Q: A lone arginine stands out among the aromatic side chains of this site on the FKBP-type PPIase domain of trigger factor from Neisseria meningitidis serogroup B.

The target is: GDRVIIDFEGKIDGEPFAGGASKNYAFVLGASQMLPEFEAGVVGMKAGESKDVTVNFPEDYHGKDVAGKTAVFTITLNNVSEATLP

The starting minibinder, 90 residues long, is: SNYTKEEMEELIKKYGLYEEARKKAKEIGVSDEIFEKVVEIVINNAGKDMFARIKPINAFAEKLPPEEAEKFKKAVEEFMFIVDEKLAEQ

The predicted pose of the binder on its target:
Amino acid sequence: GDRVIIDFEGKIDGEPFAGGASKNYAFVLGASQMLPEFEAGVVGMKAGESKDVTVNFPEDYHGKDVAGKTAVFTITLNNVSEATLP
Amino acid sequence: SNYTKEEMEELIKKYGLYEEARKKAKEIGVSDEIFEKVVEIVINNAGKDMFARIKPINAFAEKLPPEEAEKFKKAVEEFMFIVDEKLAEQ
């Protein structure tokens, strides 16, 4: 999968929450390290694009403060590069 | 798909990802001592999403001078890239 670098800020009921924001966060699409709704929102974004993505945290989510809640993440795609095979 | 700490450790060992990650950390300017913490964070949060790593990253980064803290965070991100790319190839 593609390597992406994003900024994101999540809000629950319009309020930022601890651990819901990062700058220049890097991950590989398809590696199953993200909540599915969050990752699906990044798929197909173009570099420089910003998008709001709605994420429903499972009730049994490891982060107790957000478990069972709905967040809206504003995601900016800073960079995308294709996976390089050796 | 979900994976365990043990599965991540096996992946890292099988494909030499520890050595690859250590090389990247040296290029960034991260000491061996700080790299040990990078490994701990990556392995102990195996199978969890990115939000699980933000707290332990910030907690350790607060103990470091700002320039070292940024290098530490970058090293965590690069190790996760190495792991993520290998997982995507499976």
């Amino acid at each position: 999968g593609d390597r992406v670098i994003i900024d994101f800020e999540g809000k629950i009921d319009g309020e930022p929450f601890a651990g819901g924001a990062s700058k220049n966060y890097a991950f590989v699409l398809g590696a199953s390290q993200m909540l599915p709704e969050f990752e699906a929102g990044v798929v197909g974004m173009k570099a420089g694009e910003s998008k709001d993505v709605t994420v429903n945290f499972p009730e049994d989510y490891h982060g107790k403060d957000v478990a069972g809640k709905t967040a809206v993440f504003t995601i900016t795609l800073n960079n995308v590069s294709e996976a390089t095979l050796p | 798909s979900n994976y365990t700490k043990e599965e991540m450790e096996e992946l890292i060992k099988k494909y030499g990802l520890y050595e690859e990650a250590r090389k990247k950390a040296k290029e960034i300017g991260v000491s061996d001592e700080i790299f040990e913490k990078v490994v701990e964070i990556v392995i102990n949060n195996a199978g969890k999403d990115m939000f699980a790593r933000i707290k332990p990253i910030n907690a350790f980064a607060e103990k470091l001078p700002p320039e070292e803290a940024e290098k530490f965070k970058k090293a965590v991100e690069e190790f996760m890239f190495i792991v993520d790319e290998k997982l995507a190839e499976q």

What kind of evidence is there?

A: All structures and binding effects here come from a prediction model, not from experiments. Swapped residues are always the binder's, and the partners they touch are the target's. Each round is compared with the reference, the best design so far.

Q: What comes of Ser1 to His, Glu78 to Trp, Phe81 to Met and Leu87 to Asn?

A: The start has no reliable placement, so the old contacts are unknown. Computed binding hardly moves, and the start remains the reference. Met81 meets Arg3 and Val28, His1 and Asn87 graze Gln33, and Trp78 finds no lasting partner.

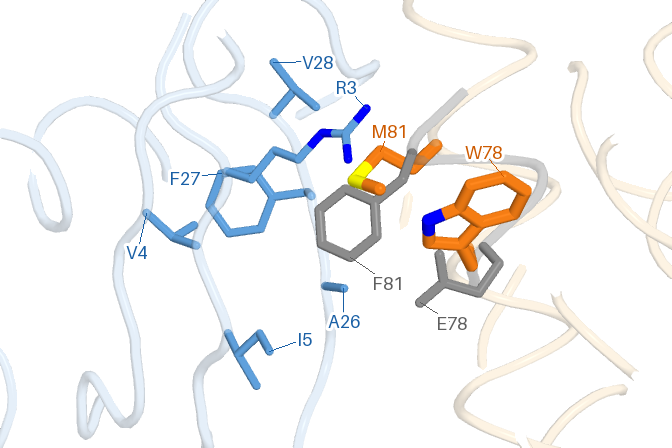
Phe81 to Met and Glu78 to Trp near target Arg3 and Val28, with old side chains gray, new ones orange and target residues blue. These views use one predicted model apiece and draw its polar contacts as dashes; only those that persist from model to model count as bonds in the text.

Q: And Ala88 to Leu alone?

A: Alanine's contacts are likewise unknown. Computed binding goes up, making this the reference. Leu88 rests against Gly30 and Ala31, whose minimal side chains probably let it cover that loop closely.

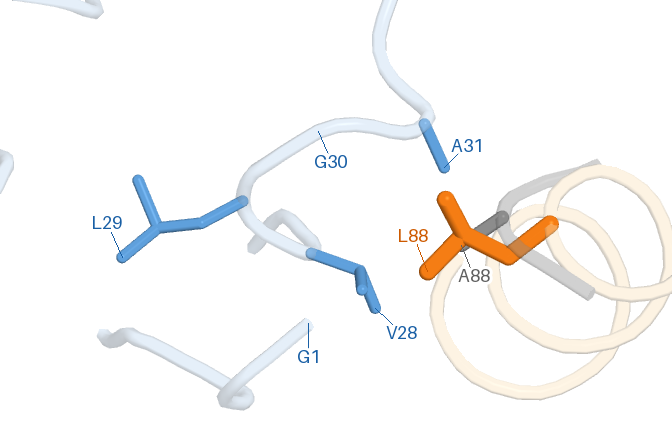
Ala88 to Leu beside target Gly30 and Ala31.

Q: How about Asp49 to Glu, Met50 to Pro and Phe81 to Lys?

A: Asp49 hydrogen-bonds to Tyr61 and His62; Met50 nestles among Phe8, Tyr25, Met34 and Phe38; Phe81 covers Arg3 and Ala26 through Val28. The swaps are predicted to diminish binding and are dropped. Placement becomes uncertain. Proline may distort its helix, or lysine may repel target Arg3.

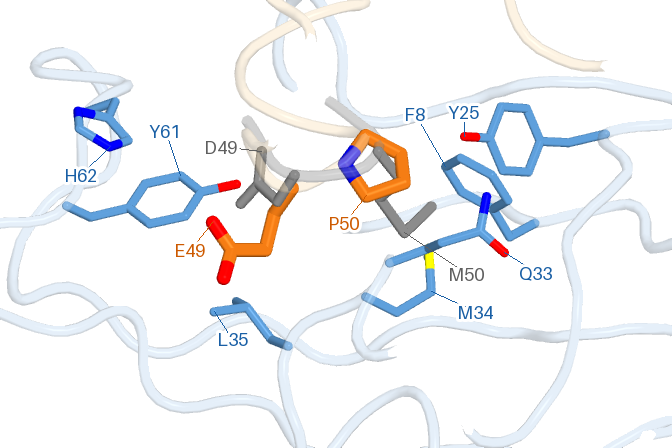
Asp49 to Glu and Met50 to Pro near target Phe8, Tyr61 and His62.

Q: What about Met50 to Phe, Phe51 to Leu, Phe81 to Val and Glu85 to Lys?

A: Met50 and Phe81 sit as before. Phe51 touches Phe8, Leu35, Phe57 and Phe73, and Glu85 forms a salt bridge with Arg3. Computed binding goes up, and all four are kept. Phe50 retains methionine's neighbours and adds a backbone hydrogen bond with Gln33. Leu51 loses Phe73, Val81 touches only Val28, and Lys85 pairs with target Glu82. A ring plausibly suits the aromatic pocket around binder position 50, though no swap is isolated.

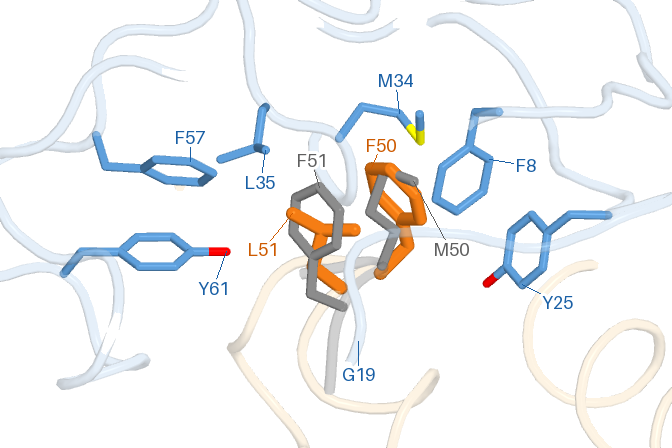
Phe51 to Leu and Met50 to Phe among target Phe8, Tyr25 and Phe57.

Q: Then Ala46 to Gln, Glu77 to Leu and Lys85 to Glu?

A: Ala46 has no regular partner, Glu77 touches Tyr25 and hydrogen-bonds to Ala26's backbone, and Lys85 pairs with Glu82. This set is predicted to boost binding and becomes the reference. Leu77 lies against Tyr25, Glu85 regains Arg3, and Gln46 stays free. Either greasier packing or the restored charge pair could explain it.

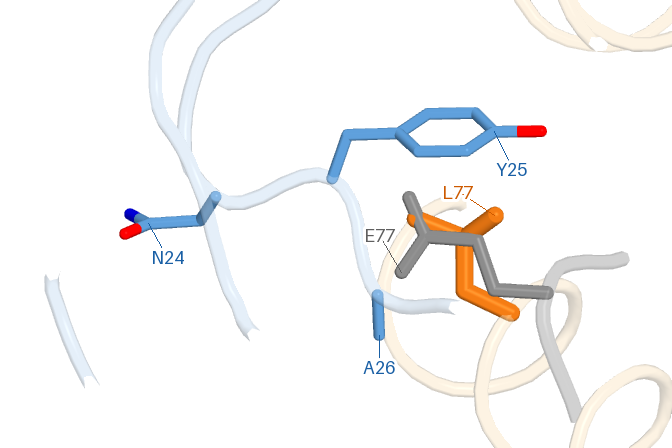
Glu77 to Leu beside target Tyr25 and Ala26.

Q: What do Glu78 to Ile and Glu89 to Gln do?

A: Glu78 forms a salt bridge with Arg3, while Glu89 lacks a partner. Computed binding goes down sharply, so neither is kept. No dependable placement emerges. Isoleucine, branched next to the backbone, may fit this helical position poorly.

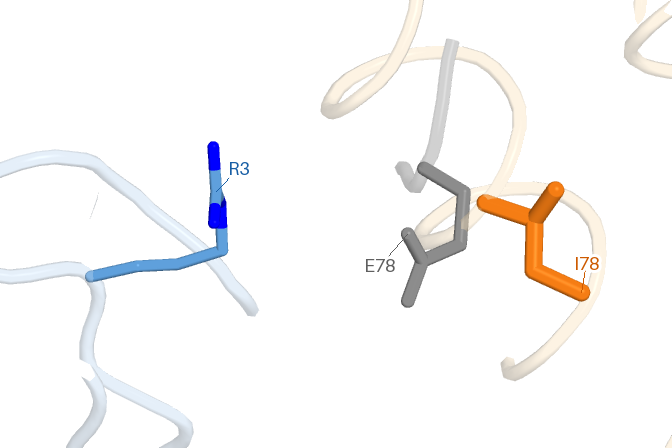
Glu78 to Ile near target Arg3.

Q: And Ala21 to Gly?

A: Ala21 makes no sustained target contact. The swap is predicted to diminish binding greatly and is discarded. Gly21 makes none either, but elsewhere binder Glu85 stops resting against Arg3. Flexible glycine probably weakens the binder's second helix.

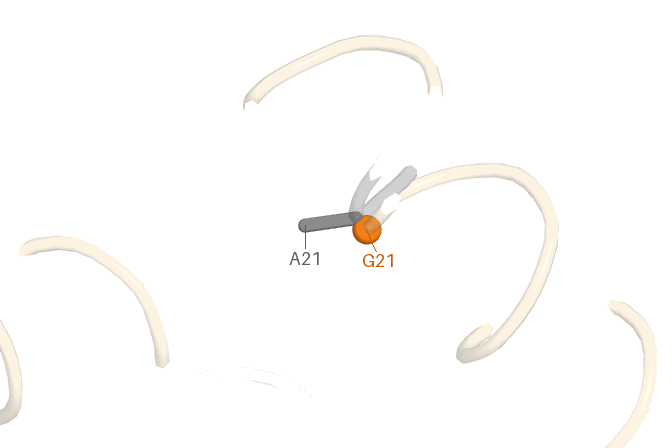
Ala21 to Gly, with no target residue nearby.

Q: What about Phe50 to Ile, Leu77 to Ile, Glu78 to Trp and Leu88 to Arg?

A: Phe50 now touches Phe8, Tyr25, Met34 and Phe73; the others meet Tyr25, Arg3 and the Gly30 loop, respectively. Computed binding goes down, and the reference stands. Ile50 occupies the pocket, Ile77 touches Tyr25 and Ala26, Trp78 loses Arg3, and Arg88 hydrogen-bonds to Gly30's backbone. Losing the pocket ring is one possible cause.

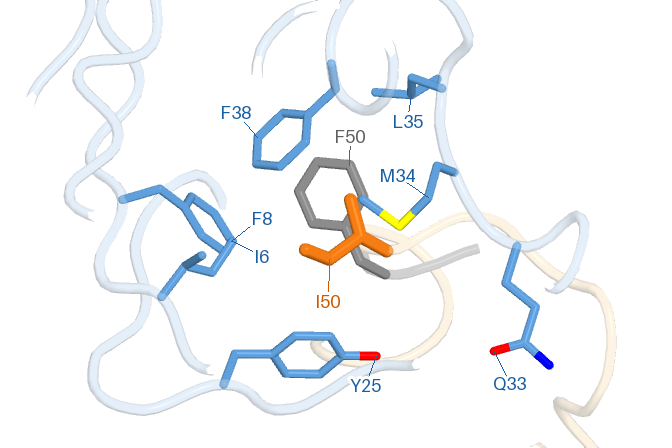
Phe50 to Ile among target Phe8, Tyr25 and Met34.

Q: How do Phe50 to Met, Leu77 to Glu, Val81 to Phe and Leu88 to Ala fare?

A: Val81 spans Arg3 and Ala26 through Val28; the others sit as just described. Computed binding goes down steeply, and these reversions are rejected. Met50 stays in the pocket and Phe81 keeps valine's partners, but Glu77 leaves Tyr25 and Ala88 reaches only Ala31. Thinner hydrophobic coverage may be responsible.

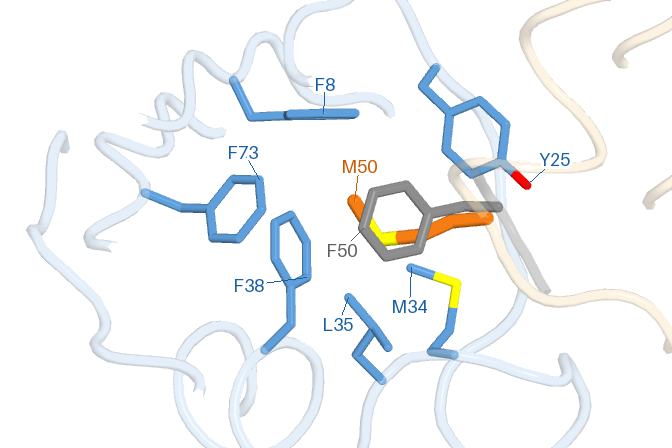
Phe50 to Met among target Phe8, Tyr25 and Phe38.

Q: Does Lys37 to Gln matter?

A: Lys37 has no consistent partner. Computed binding holds level, and lysine stays. Glutamine finds no partner either, which likely explains the indifference.

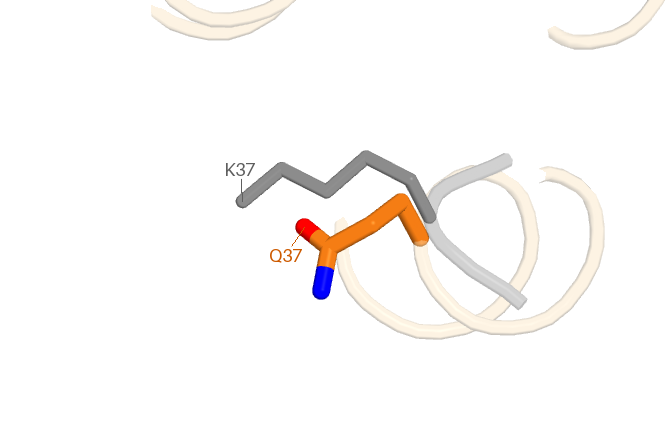
Lys37 to Gln, away from the target.

Q: What follows from Asp49 to Gly, Phe50 to Tyr and Leu88 to Tyr?

A: Asp49 holds Tyr61 and His62, Phe50 fills the pocket, and Leu88 covers Gly30 and Ala31. The trio is predicted to diminish binding severely and is dropped. Its contacts cannot be assigned confidently. Glycine cannot supply aspartate's side-chain hydrogen bonds, and the oily pocket may disfavor a hydroxyl.

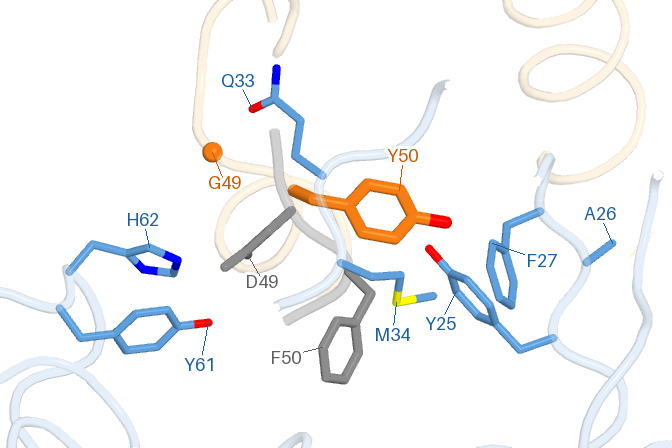
Phe50 to Tyr and Asp49 to Gly, overlaid on the earlier pose near target Tyr25, Tyr61 and His62.

Q: And Met80 to Phe with Glu89 to Gln?

A: Neither old residue steadily touches the target. Computed binding goes up, and both swaps enter the reference. The new residues also lack partners, although binder Arg53 gains a hydrogen bond to Gln33. The contacts offer no clear explanation.

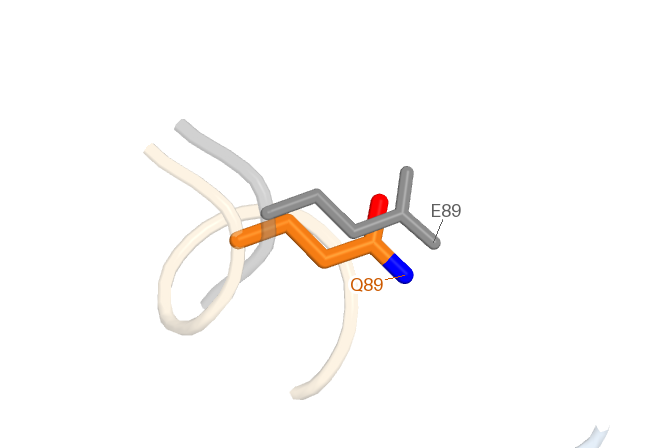
Glu89 to Gln, with no target residue in range.

Q: What about Ile43 to Leu with Glu78 to Ile?

A: Ile43 lies off the interface, and Glu78 pairs with Arg3. Computed binding goes down a long way, so the reference holds. Placement is again unreliable, casting suspicion on Ile78 without isolating it.

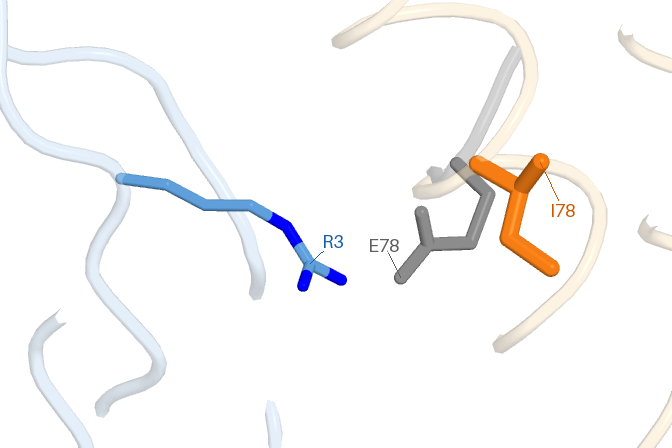
Glu78 to Ile, overlaid on the earlier pose beside target Arg3.

Q: How about Phe50 to Val, Arg53 to Lys and Glu70 to Lys?

A: Phe50 fills the pocket, both it and Arg53 hydrogen-bond to Gln33, and Glu70 is unpartnered. This round is predicted to diminish binding and is set aside. Val50 reaches only Phe8 and Tyr25, Lys53 merely brushes Tyr25, and Lys70 stays free. An underfilled pocket and the lost Gln33 bonds are both plausible causes.

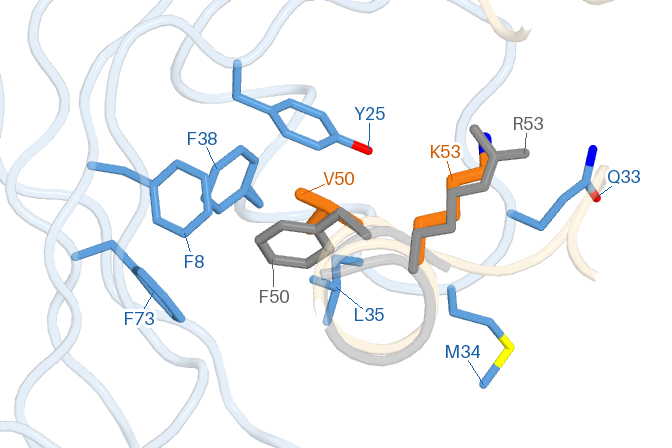
Phe50 to Val and Arg53 to Lys near target Phe8, Tyr25 and Gln33.

Q: And Leu11 to Phe with Ile43 to Leu?

A: Neither has a regular partner. Computed binding is essentially unchanged, as is the reference. Both replacements stay off the interface, and Leu43 appears tolerable here.

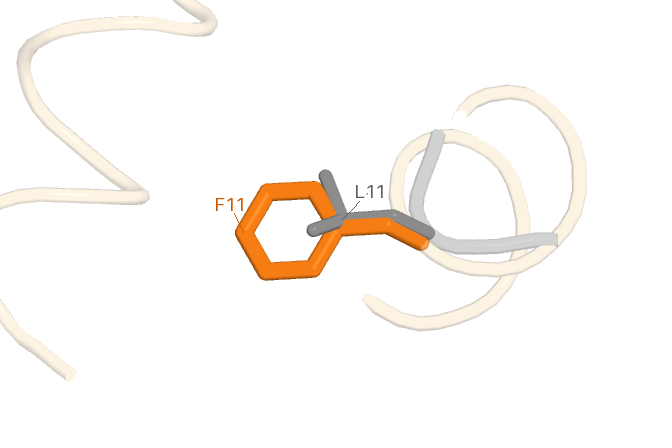
Leu11 to Phe, distant from the target.

Q: What happens with Val76 to Ala and Glu78 to Ile?

A: Only Glu78 has a partner, Arg3. Computed binding goes down, and neither swap survives. Neither replacement engages the target, while binder Phe50 loses Phe38 and binder Arg53 loses its bond to Gln33. Altered helix packing may be shifting the interface.

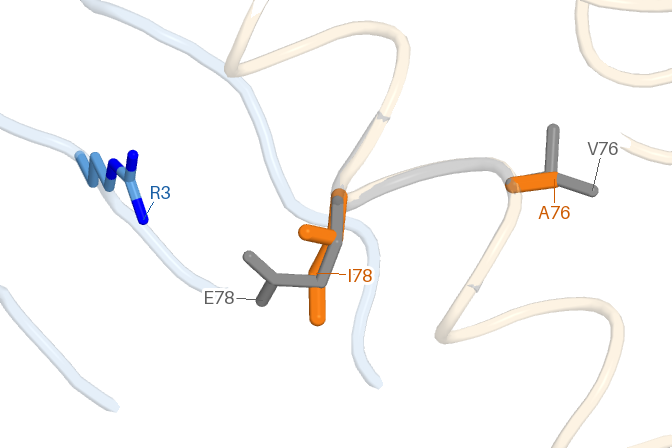
Glu78 to Ile and Val76 to Ala, with target Arg3.

Q: And Ala21 to Gly, Val76 to Ala and Glu78 to Ile together?

A: Again, the only steady contact is Glu78's with Arg3. The combination is predicted to diminish binding greatly and is rejected. None of the new residues holds the target; glycine may add strain on the fold.

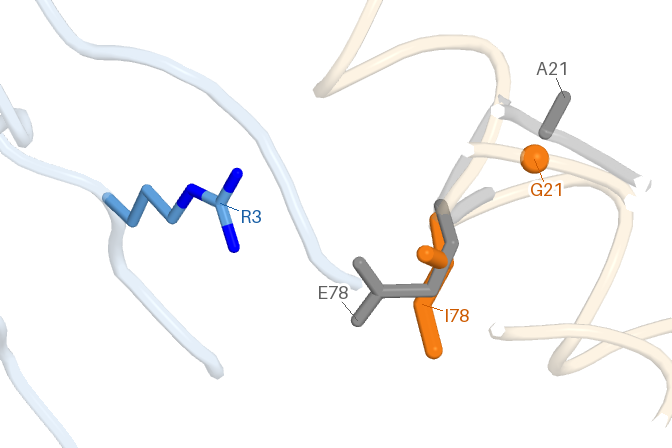
Glu78 to Ile and Ala21 to Gly, with target Arg3.

Q: What does Glu78 to Ser do alone?

A: Glu78 starts with its salt bridge to Arg3. Computed binding stays about the same, and glutamate is retained. Ser78 has no lasting partner, so the bridge looks dispensable. The Ile78 losses more likely reflect isoleucine itself or its companion swaps.

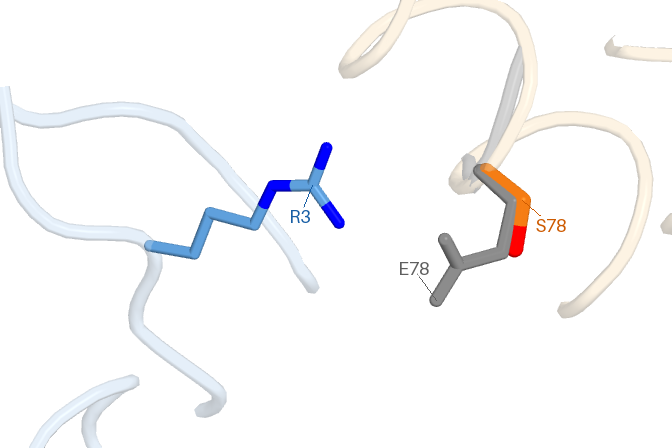
Glu78 to Ser near target Arg3.

Q: Which design comes out best?

A: The reference that gains Phe80 and Gln89, also carrying Gln46, Phe50, Leu51, Leu77, Val81 and Leu88. Its computed binding is far above the start's, and its interface is confidently predicted.

Its sequence is: SNYTKEEMEELIKKYGLYEEARKKAKEIGVSDEIFEKVVEIVINNQGKDFLARIKPINAFAEKLPPEEAEKFKKAVLEFFVIVDEKLLQQ

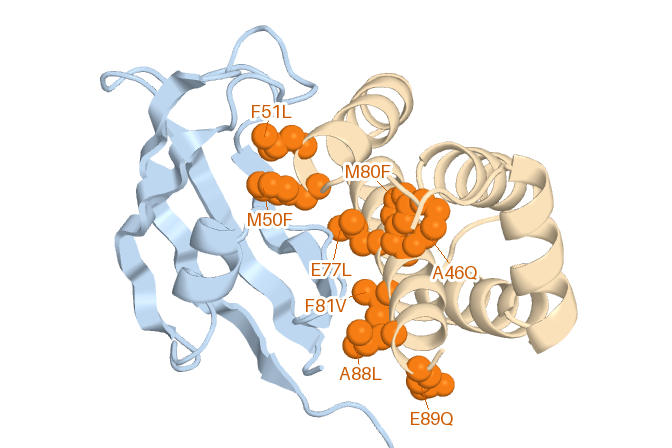
The final complex, with target pale blue, binder pale orange and side chains differing from the start as orange spheres.

Q: So what does this target want from a binder?

A: The predictions favor phenylalanine at binder position 50, in the pocket of target Phe8, Tyr25, Met34 and Phe38, flanked by hydrophobic binder residues Leu51 and Ile54. Around the rim, binder Asp49 hydrogen-bonds to Tyr61 and His62, and binder Arg53 and Asp84 to Gln33.

They also favor an aliphatic stripe along the binder's last helix: Leu77 on Tyr25, Val81 on the strand around Val28, and Leu88 on Gly30 and Ala31. Only Leu88's gain is isolated. Binder Glu78 complements the target's lone arginine, but serine serves about equally well.

The predictions disfavor glycine at binder position 21 and, on evidence from combined swaps, isoleucine at 78 and the tested replacements for Asp49 and Phe50.